A nanobody against a bacterial DUF5615 protein

The surface that this nanobody covered on its target, a bacterial DUF5615 domain-containing protein, was mostly helical, with an adjoining loop and a mix of hydrophobic and charged side chains. All structures and binding outcomes here came from computation, and none was measured.

Target sequence: MKCLIDNQLPPALARFLTSRGVEAIHVTEVGLAEARDRDIWNYTLEHNYVLVTKDDDFLNISSQSPGGQFVWVRLGNCRAPELLQAFDRVWSATEACLNKGDRVVEIR

Starting nanobody: QVQLQESGGGLVQAGGSLRLSCAASRSLDDAYGLNWYRQPPGMQRELVATINNNGDANYADSVKGRFTISRDRARNTVYLQMNSLKPEDTGVYYCNAFWFNEEIDDLDAYWGQGTQVTVSS

Backbone model:
């Protein structure tokens, strides 16, 4: 599994997932920091990434262009340490859902 | 200046066991990842095992059922118990952990110097 971390989330999340043995990069690492949401989605489809994002636009985008997966982060505005603590608690279950083929996994 | 120190490596016959230890100079309760990696001769480093703060462990397929990662909070140490060792398990084993660095608002990765494990047939 490979993860792409969207702009609304900190680069530290990519390093956290790497600490859990998940290949992960932030959109800034691949020149997508200013990309439109559809371009980000197409990149995830082309390179077989799971997108991790706060943006609910991907609900509609993914239904129009199927075949990919994303994690929808609904944790509100919080500092990076609080975000990472939340991911530490839920990532094992989130990964299990993704491995079962769930198209959208919500973290709230 | 976080330090991770591995120990417990050595030469062992195939089918044998070793227990690796990684002592940390910073509390492992604050870490965001606790991992063992290995680097086989002439190959890139590969993840062997990970354990989170809840105690959930994950393993590479090649070691499942033979290796166990654990931690001792009182000793501030993470372990890798390696049973039924095979020649393909030969390599340098590295302890790895991540802590949040508030100065850069990001995670810092720390690595031990590694411990050699050699499994002879």
């Amino acid at each position: 599994m490979k993860c792409l971390i969207d702009n609304q989330l900190p680069p530290a999340l990519a390093r956290f997932l790497t600490s859990r043995g998940v290949e992960a990069i932030h959109v800034t690492e691949v020149g997508l920091a200013e990309a439109r949401d559809r371009d980000i989605w197409n990149y995830t489809l082309e390179h077989n990434y799971v997108l991790v994002t706060k943006d609910d636009d991907f609900l509609n985008i993914s239904s129009q262009s199927p075949g990919g997966q994303f994690v929808w982060v609904r944790l509100g505005n919080c500092r990076a340490p609080e975000l990472l603590q939340a991911f530490d608690r839920v990532w094992s279950a989130t990964e299990a859902c993704l491995n079962k083929g769930d198209r959208v996994v919500e973290i709230r | 200046q976080v330090q991770l120190q591995e120990s417990g490596g050595g030469l062992v016959q195939a089918g044998g066991s070793l227990r690796l230890s990684c002592a940390a100079s910073r509390s492992l309760d604050d870490a965001y990842g606790l991992n063992w990696y290995r680097q086989p001769p002439g190959m890139q480093r590969e993840l062997v095992a990970t354990i989170n703060n809840n105690g959930d462990a994950n393993y590479a397929d090649s070691v499942k059922g033979r290796f166990t990662i654990s931690r001792d909070r009182a000793r501030n140490t993470v372990y890798l118990q390696m049973n039924s060792l095979k020649p393909e398990d030969t390599g340098v084993y590295y302890c790895n952990a991540f802590w949040f660095n508030e100065e850069i608002d990001d995670l810092d990765a720390y690595w031990g110097q590694g411990t050699q494990v050699t499994v002879s047939s």

Residues were numbered sequentially along each chain, without an antibody numbering scheme. Each mutant was built on and compared with the parent sequence, meaning the best design up to that point.

The first mutant, N53R/N54L, changed CDR2 asparagines that grazed the target's Asp88 and, for Asn54, Arg89. In comparison to the parent sequence, it showed a large loss of predicted affinity. No reliable binding pose emerged, so neither mutation could be singled out.

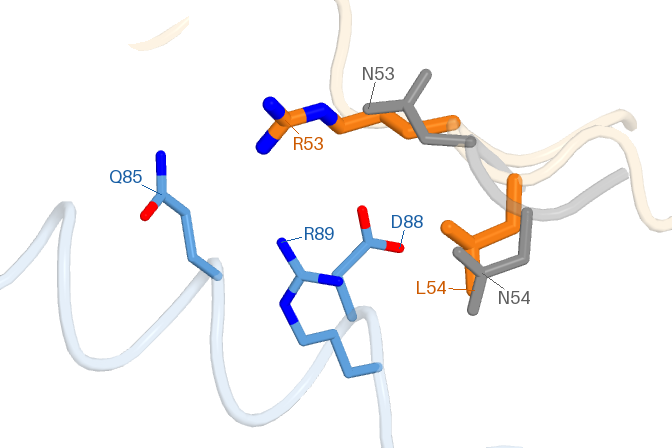
N53R/N54L near the target's Gln85, Asp88 and Arg89, with old side chains in gray, new ones in orange and target residues in blue. Here and below, any dashes link polar atoms that lie close in one sampled model; the description keeps to bonds found in a majority of the models.

F100I/D106I altered CDR3, where Phe100 lay against the target's Ala80, Pro81 and Leu84, and Asp106 against Ala12. Against the parent sequence, it likely lost on binding by a wide margin. Its placement was uncertain, but isoleucine may have covered that hydrophobic patch less well than a ring.

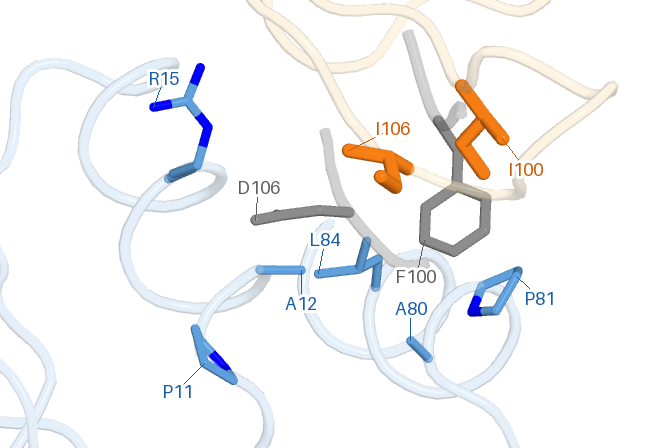
F100I/D106I overlaid on the parent's pose, near the target's Ala12, Pro81 and Leu84.

N35F/D106F replaced Asp106 together with CDR1's Asn35, which hydrogen-bonded to the backbone of the target's Ser19. For this mutant, the interface was predicted to bind far worse. No convincing complex formed, perhaps because one or both rings lacked room.

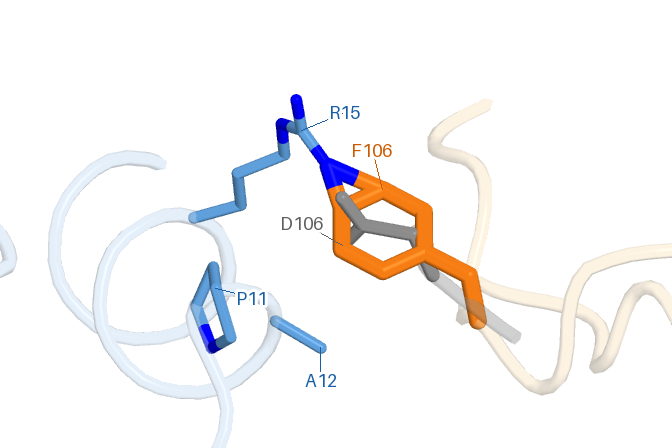
D106F near the target's Pro11, Ala12 and Arg15.

In F98E/L107F, the original CDR3 residues rested on the target's Ser19 (Phe98) and on Arg15, Phe16 and Leu84 (Leu107). The pair greatly weakened predicted binding and left no dependable pose. Burying a charge or crowding the leucine's site could each have been responsible.

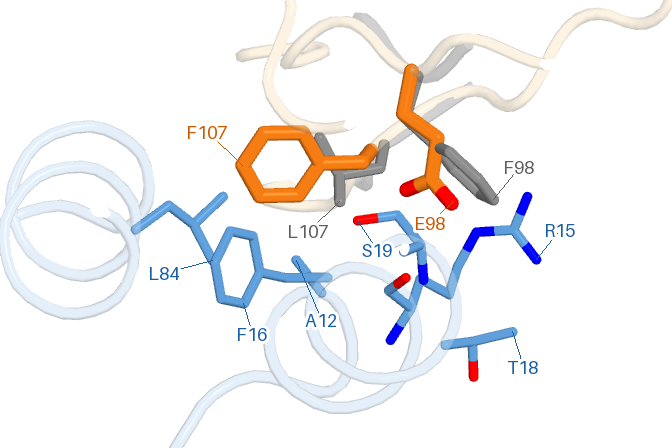
F98E/L107F overlaid on the parent's pose, near the target's Arg15, Phe16, Ser19 and Leu84.

G33Y/D106I combined the Asp106 change with one at CDR1's Gly33, which brushed the target's Ser19. Computed affinity fell far below that of the parent sequence, again without a credible pose. Hydrophobic residues at 106 had repeatedly accompanied losses, though never on their own.

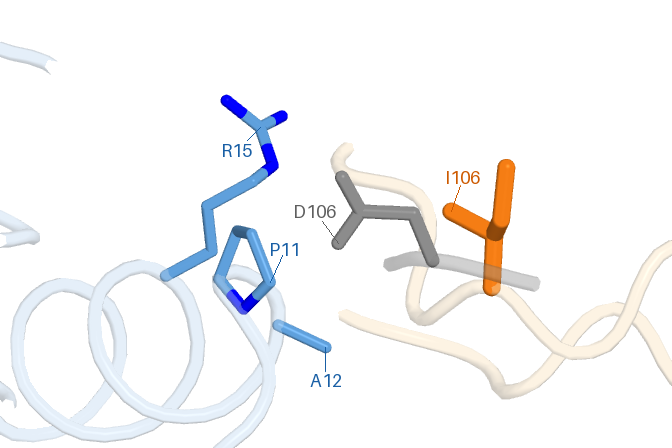
D106I overlaid on the parent's pose, near the target's Pro11, Ala12 and Arg15.

N53R/N58K changed Asn53, at the edge of the target's Asp88, and CDR2's Asn58, which had no lasting contact. It likely won on binding and became the parent sequence. Arg53 formed a salt bridge with Asp88, while Lys58 formed one with the target's Glu95 and hydrogen-bonded to its Arg20 backbone. Long, positive side chains apparently suited these acids, outweighing a lost backbone hydrogen bond between the binder's Tyr32 and Ser19. Since Arg53 was accepted here, Leu54 became the likelier culprit in the first mutant.

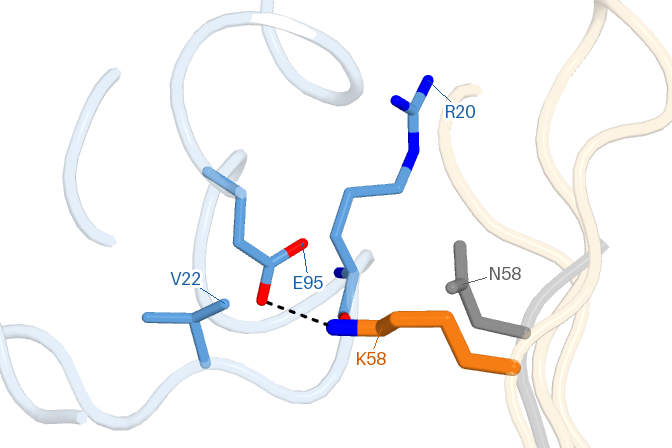
N58K near the target's Arg20, Val22 and Glu95.

N52G/A109P replaced CDR2's Asn52, which leaned on the target's Arg20 and hydrogen-bonded to Ser92, and CDR3's Ala109, which skimmed Arg15. The interface was modelled to bind better, and both mutations were carried forward. Gly52 made only faint contact and Pro109 nothing steady. The binder's Asp56 settled against Ser92, while Tyr32 lost a backbone hydrogen bond to Arg20. These contacts did not explain the gain, which may have reflected loop shape.

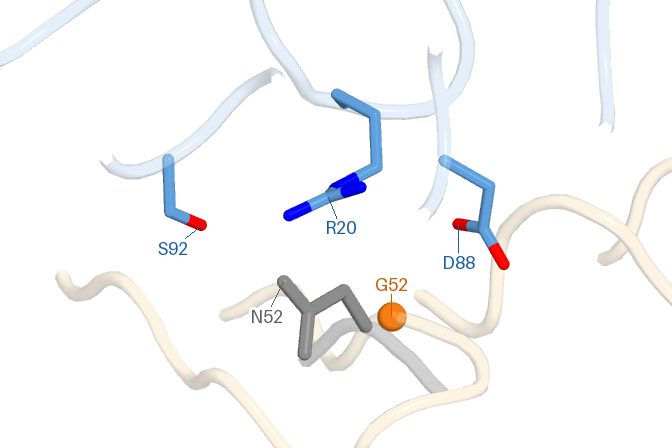
N52G near the target's Arg20, Asp88 and Ser92.

G52E/F98E put glutamates in place of Gly52, close to the target's Arg20 and Asp88, and Phe98, now lying on Thr18 and Ser19. This sharply weakened predicted binding, and the pose was unresolved. Glu52 might have been repelled by Asp88, or Glu98 poorly hydrated.

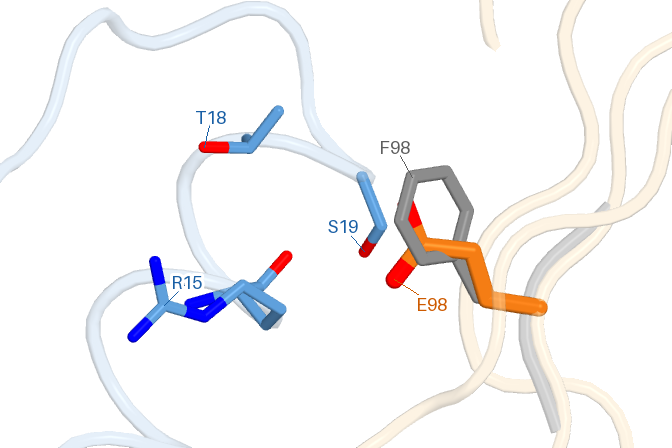
F98E overlaid on the parent's pose, near the target's Arg15, Thr18 and Ser19.

K58Y/F98H exchanged Lys58, partner of the target's Glu95 and Arg20 backbone, and Phe98, on Thr18 and Ser19. Relative to the parent sequence, the mutant showed a steep drop in predicted affinity. It could not be placed with confidence, but tyrosine's inability to form a salt bridge offered a plausible cause.

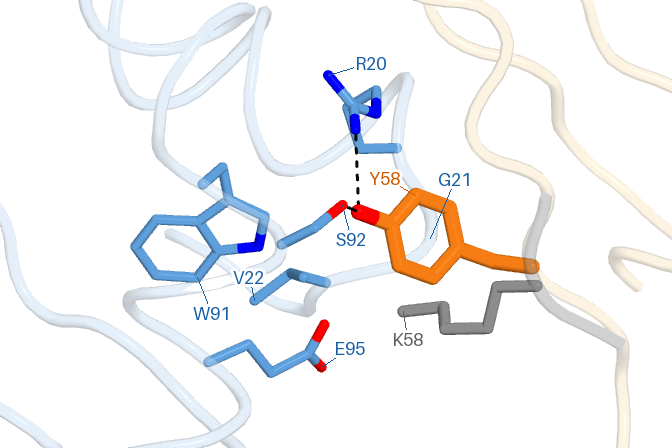
K58Y near the target's Arg20, Trp91, Ser92 and Glu95.

R53N/D105L reverted Arg53, paired with the target's Asp88, and changed CDR3's Asp105, in light contact with Ala12, Ala80 and Pro81. Against the parent sequence, it likely lost on binding. Asn53 only grazed Arg20 and Asp88, Leu105 only Ala12, and Lys58 lost its hydrogen bond to Arg20. The missing salt bridge was the simplest explanation.

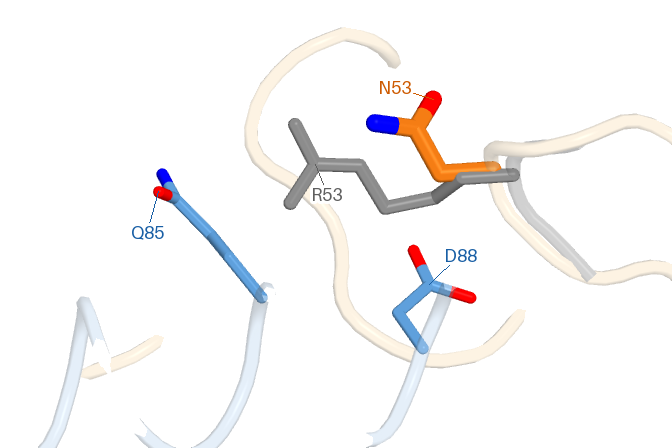
R53N near the target's Gln85 and Asp88.

T50A/D56T changed the binder's Thr50, which skirted the target's Ser19 and Arg20, and Asp56, which hydrogen-bonded to Ser92. This interface was expected to bind worse. Both new residues made only marginal contact, and Lys58 again let go of the Arg20 backbone. Loosened polar contacts along CDR2 probably contributed.

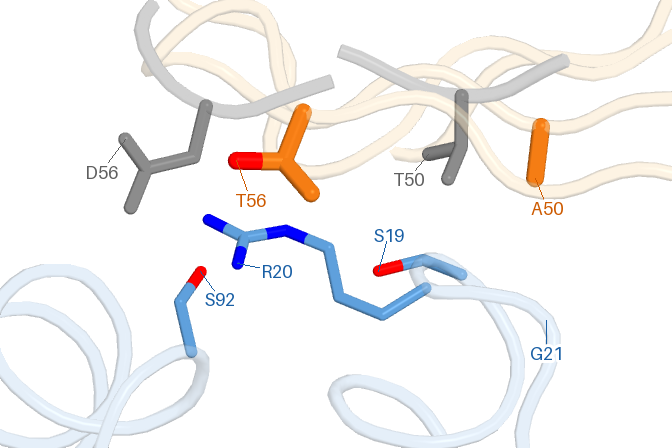
T50A/D56T near the target's Ser19, Arg20, Gly21 and Ser92.

F100I/L107F replaced Phe100, on the target's Ala80, Pro81 and Leu84, and Leu107, on Arg15, Phe16 and Leu84. It severely weakened computed binding, with no trustworthy pose. Both sites stayed hydrophobic, which suggested that shape mattered at one or both.

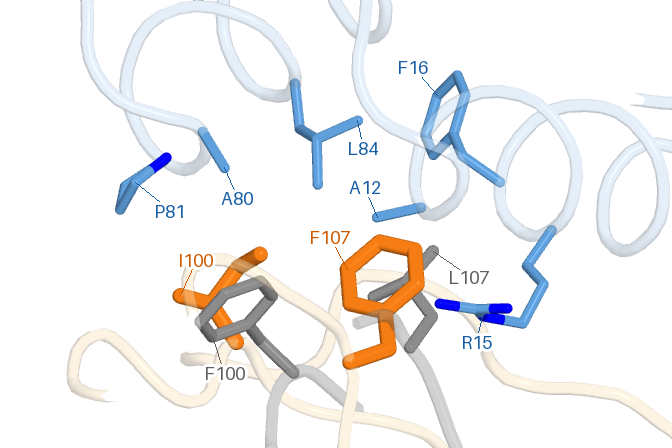
F100I/L107F near the target's Arg15, Phe16, Pro81 and Leu84.

Y32L/K58V changed CDR1's Tyr32, which sat on the target's Phe16 and Leu84, and Lys58, paired with Glu95. In comparison to the parent sequence, predicted affinity was much lower. Leu32 touched Leu84 and Gln85 but left Phe16, and Val58 scarcely reached Ser92. New polar contacts elsewhere, including a salt bridge from the binder's Glu102 to Arg79, apparently could not replace the ring and the charge.

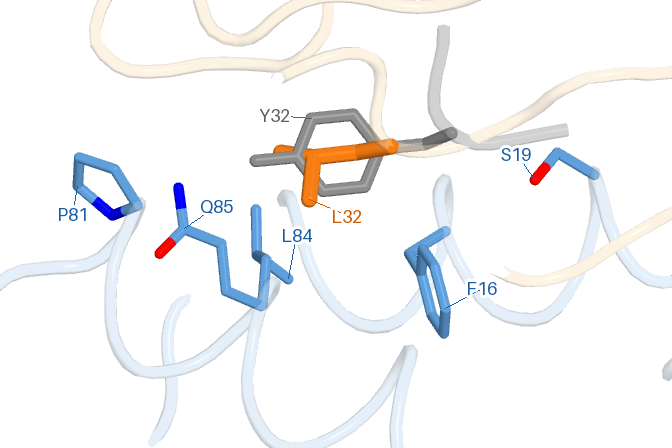
Y32L near the target's Phe16, Leu84 and Gln85.

G52N/K58N restored asparagines at Gly52, beside the target's Arg20 and Asp88, and Lys58, which held Glu95 and the Arg20 backbone. It likely lost heavily on binding. Asn52 rested on Arg20 again and Tyr32 gained a hydrogen bond to the target's Pro81 backbone, but Asn58 missed Glu95 and Asp56 left Ser92. Every mutant that removed Lys58 had fared badly, pointing to its charge and reach.

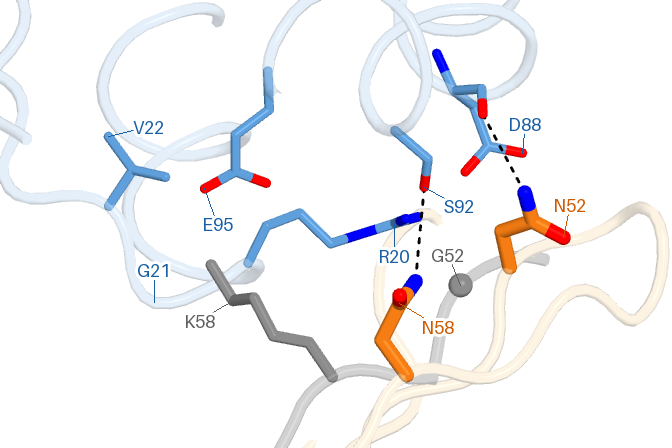
G52N/K58N near the target's Arg20, Asp88, Ser92 and Glu95.

Y32F/F98A trimmed Tyr32, on the target's Phe16 and Leu84, and Phe98, on Thr18 and Ser19. The interface was predicted to bind about the same, so the parent sequence stayed. Phe32 kept the tyrosine's partners and added Gln85, while Ala98 made no stable contact. Other contacts shifted both ways: the binder's Glu102 paired with Arg79, for example, while Asn35 released Ser19. Neither the hydroxyl at 32 nor the ring at 98 seemed essential, so the earlier losses with Glu98 and His98 may have come from polarity or from the accompanying mutations.

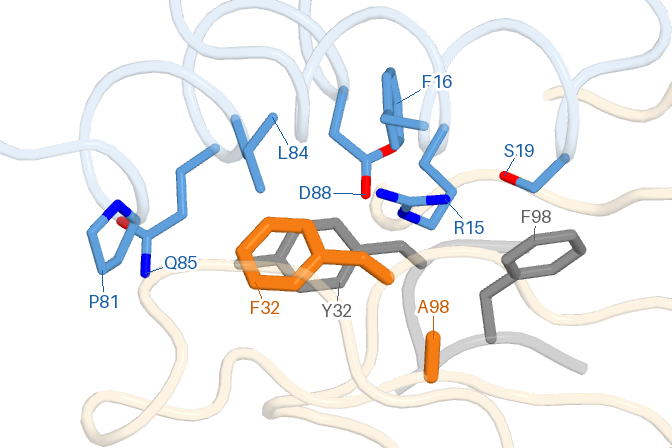
Y32F/F98A near the target's Phe16, Ser19, Leu84 and Gln85.

N35G/N54D replaced Asn35, hydrogen-bonded to the target's Ser19 backbone, and Asn54, at the fringe of Asp88 and Arg89. It improved predicted binding and was kept. Gly35 had no steady contact, but Asp54 formed a salt bridge with the target's Arg20 and a hydrogen bond to Ser92. The binder's Thr50 closed onto Arg20 and Gly21, and Tyr32 onto Asp88, although Asp56 lost its bond to Ser92 and Asp106 a salt bridge to Arg15. The new charge pair was a plausible source of the gain, though room freed by glycine may also have helped.

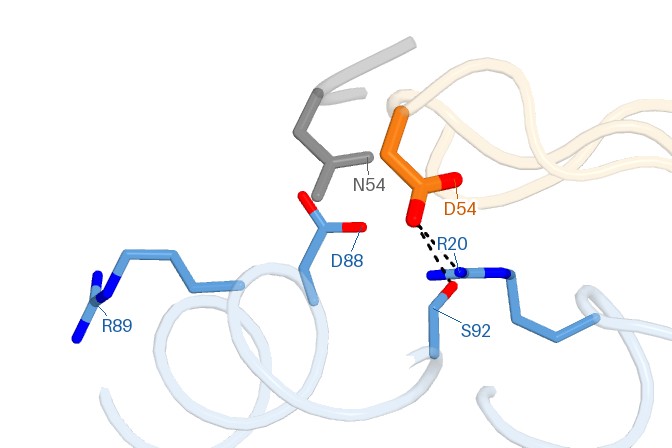
N54D near the target's Arg20, Asp88, Arg89 and Ser92.

That mutant was the best overall, carrying N35G/N52G/N53R/N54D/N58K/A109P. It was predicted to bind far better than the starting nanobody, with moderate confidence in the modelled interface.

Final nanobody: QVQLQESGGGLVQAGGSLRLSCAASRSLDDAYGLGWYRQPPGMQRELVATIGRDGDAKYADSVKGRFTISRDRARNTVYLQMNSLKPEDTGVYYCNAFWFNEEIDDLDPYWGQGTQVTVSS

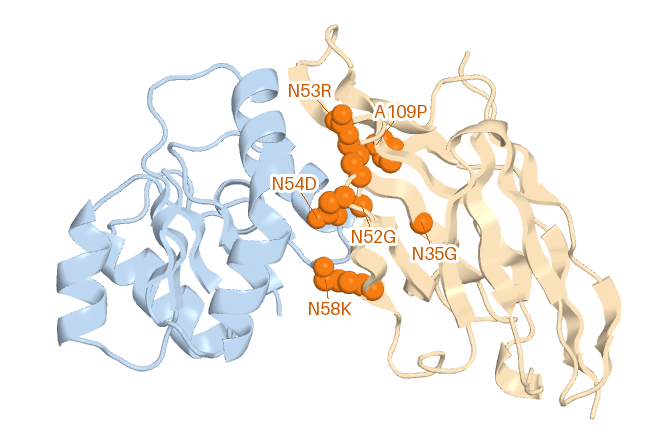
The final complex, with the target in pale blue, the binder in pale orange and side chains that differ from the start as orange spheres.

The predictions favored a binder that matched the target's charges from CDR2: Arg53 for Asp88, Lys58 for Glu95, and Asp54 for Arg20. Beside these, they favored covering the target's hydrophobic patch at Phe16, Pro81 and Leu84 with an aromatic ring at binder position 32, phenylalanine at 100 and leucine at 107. Glycine was accommodated at 35 and 52, while the binder's Asp56 remained near Glu95, a possible repulsion.

Because mutations always came in pairs, each preference remained an inference. With that caution, the predictions argued against neutral residues at 53 and 58, leucine at 54, bulky rings at 33 and 35, polar residues at 98, hydrophobic ones at 106, and reshaping the side chains at 100 and 107.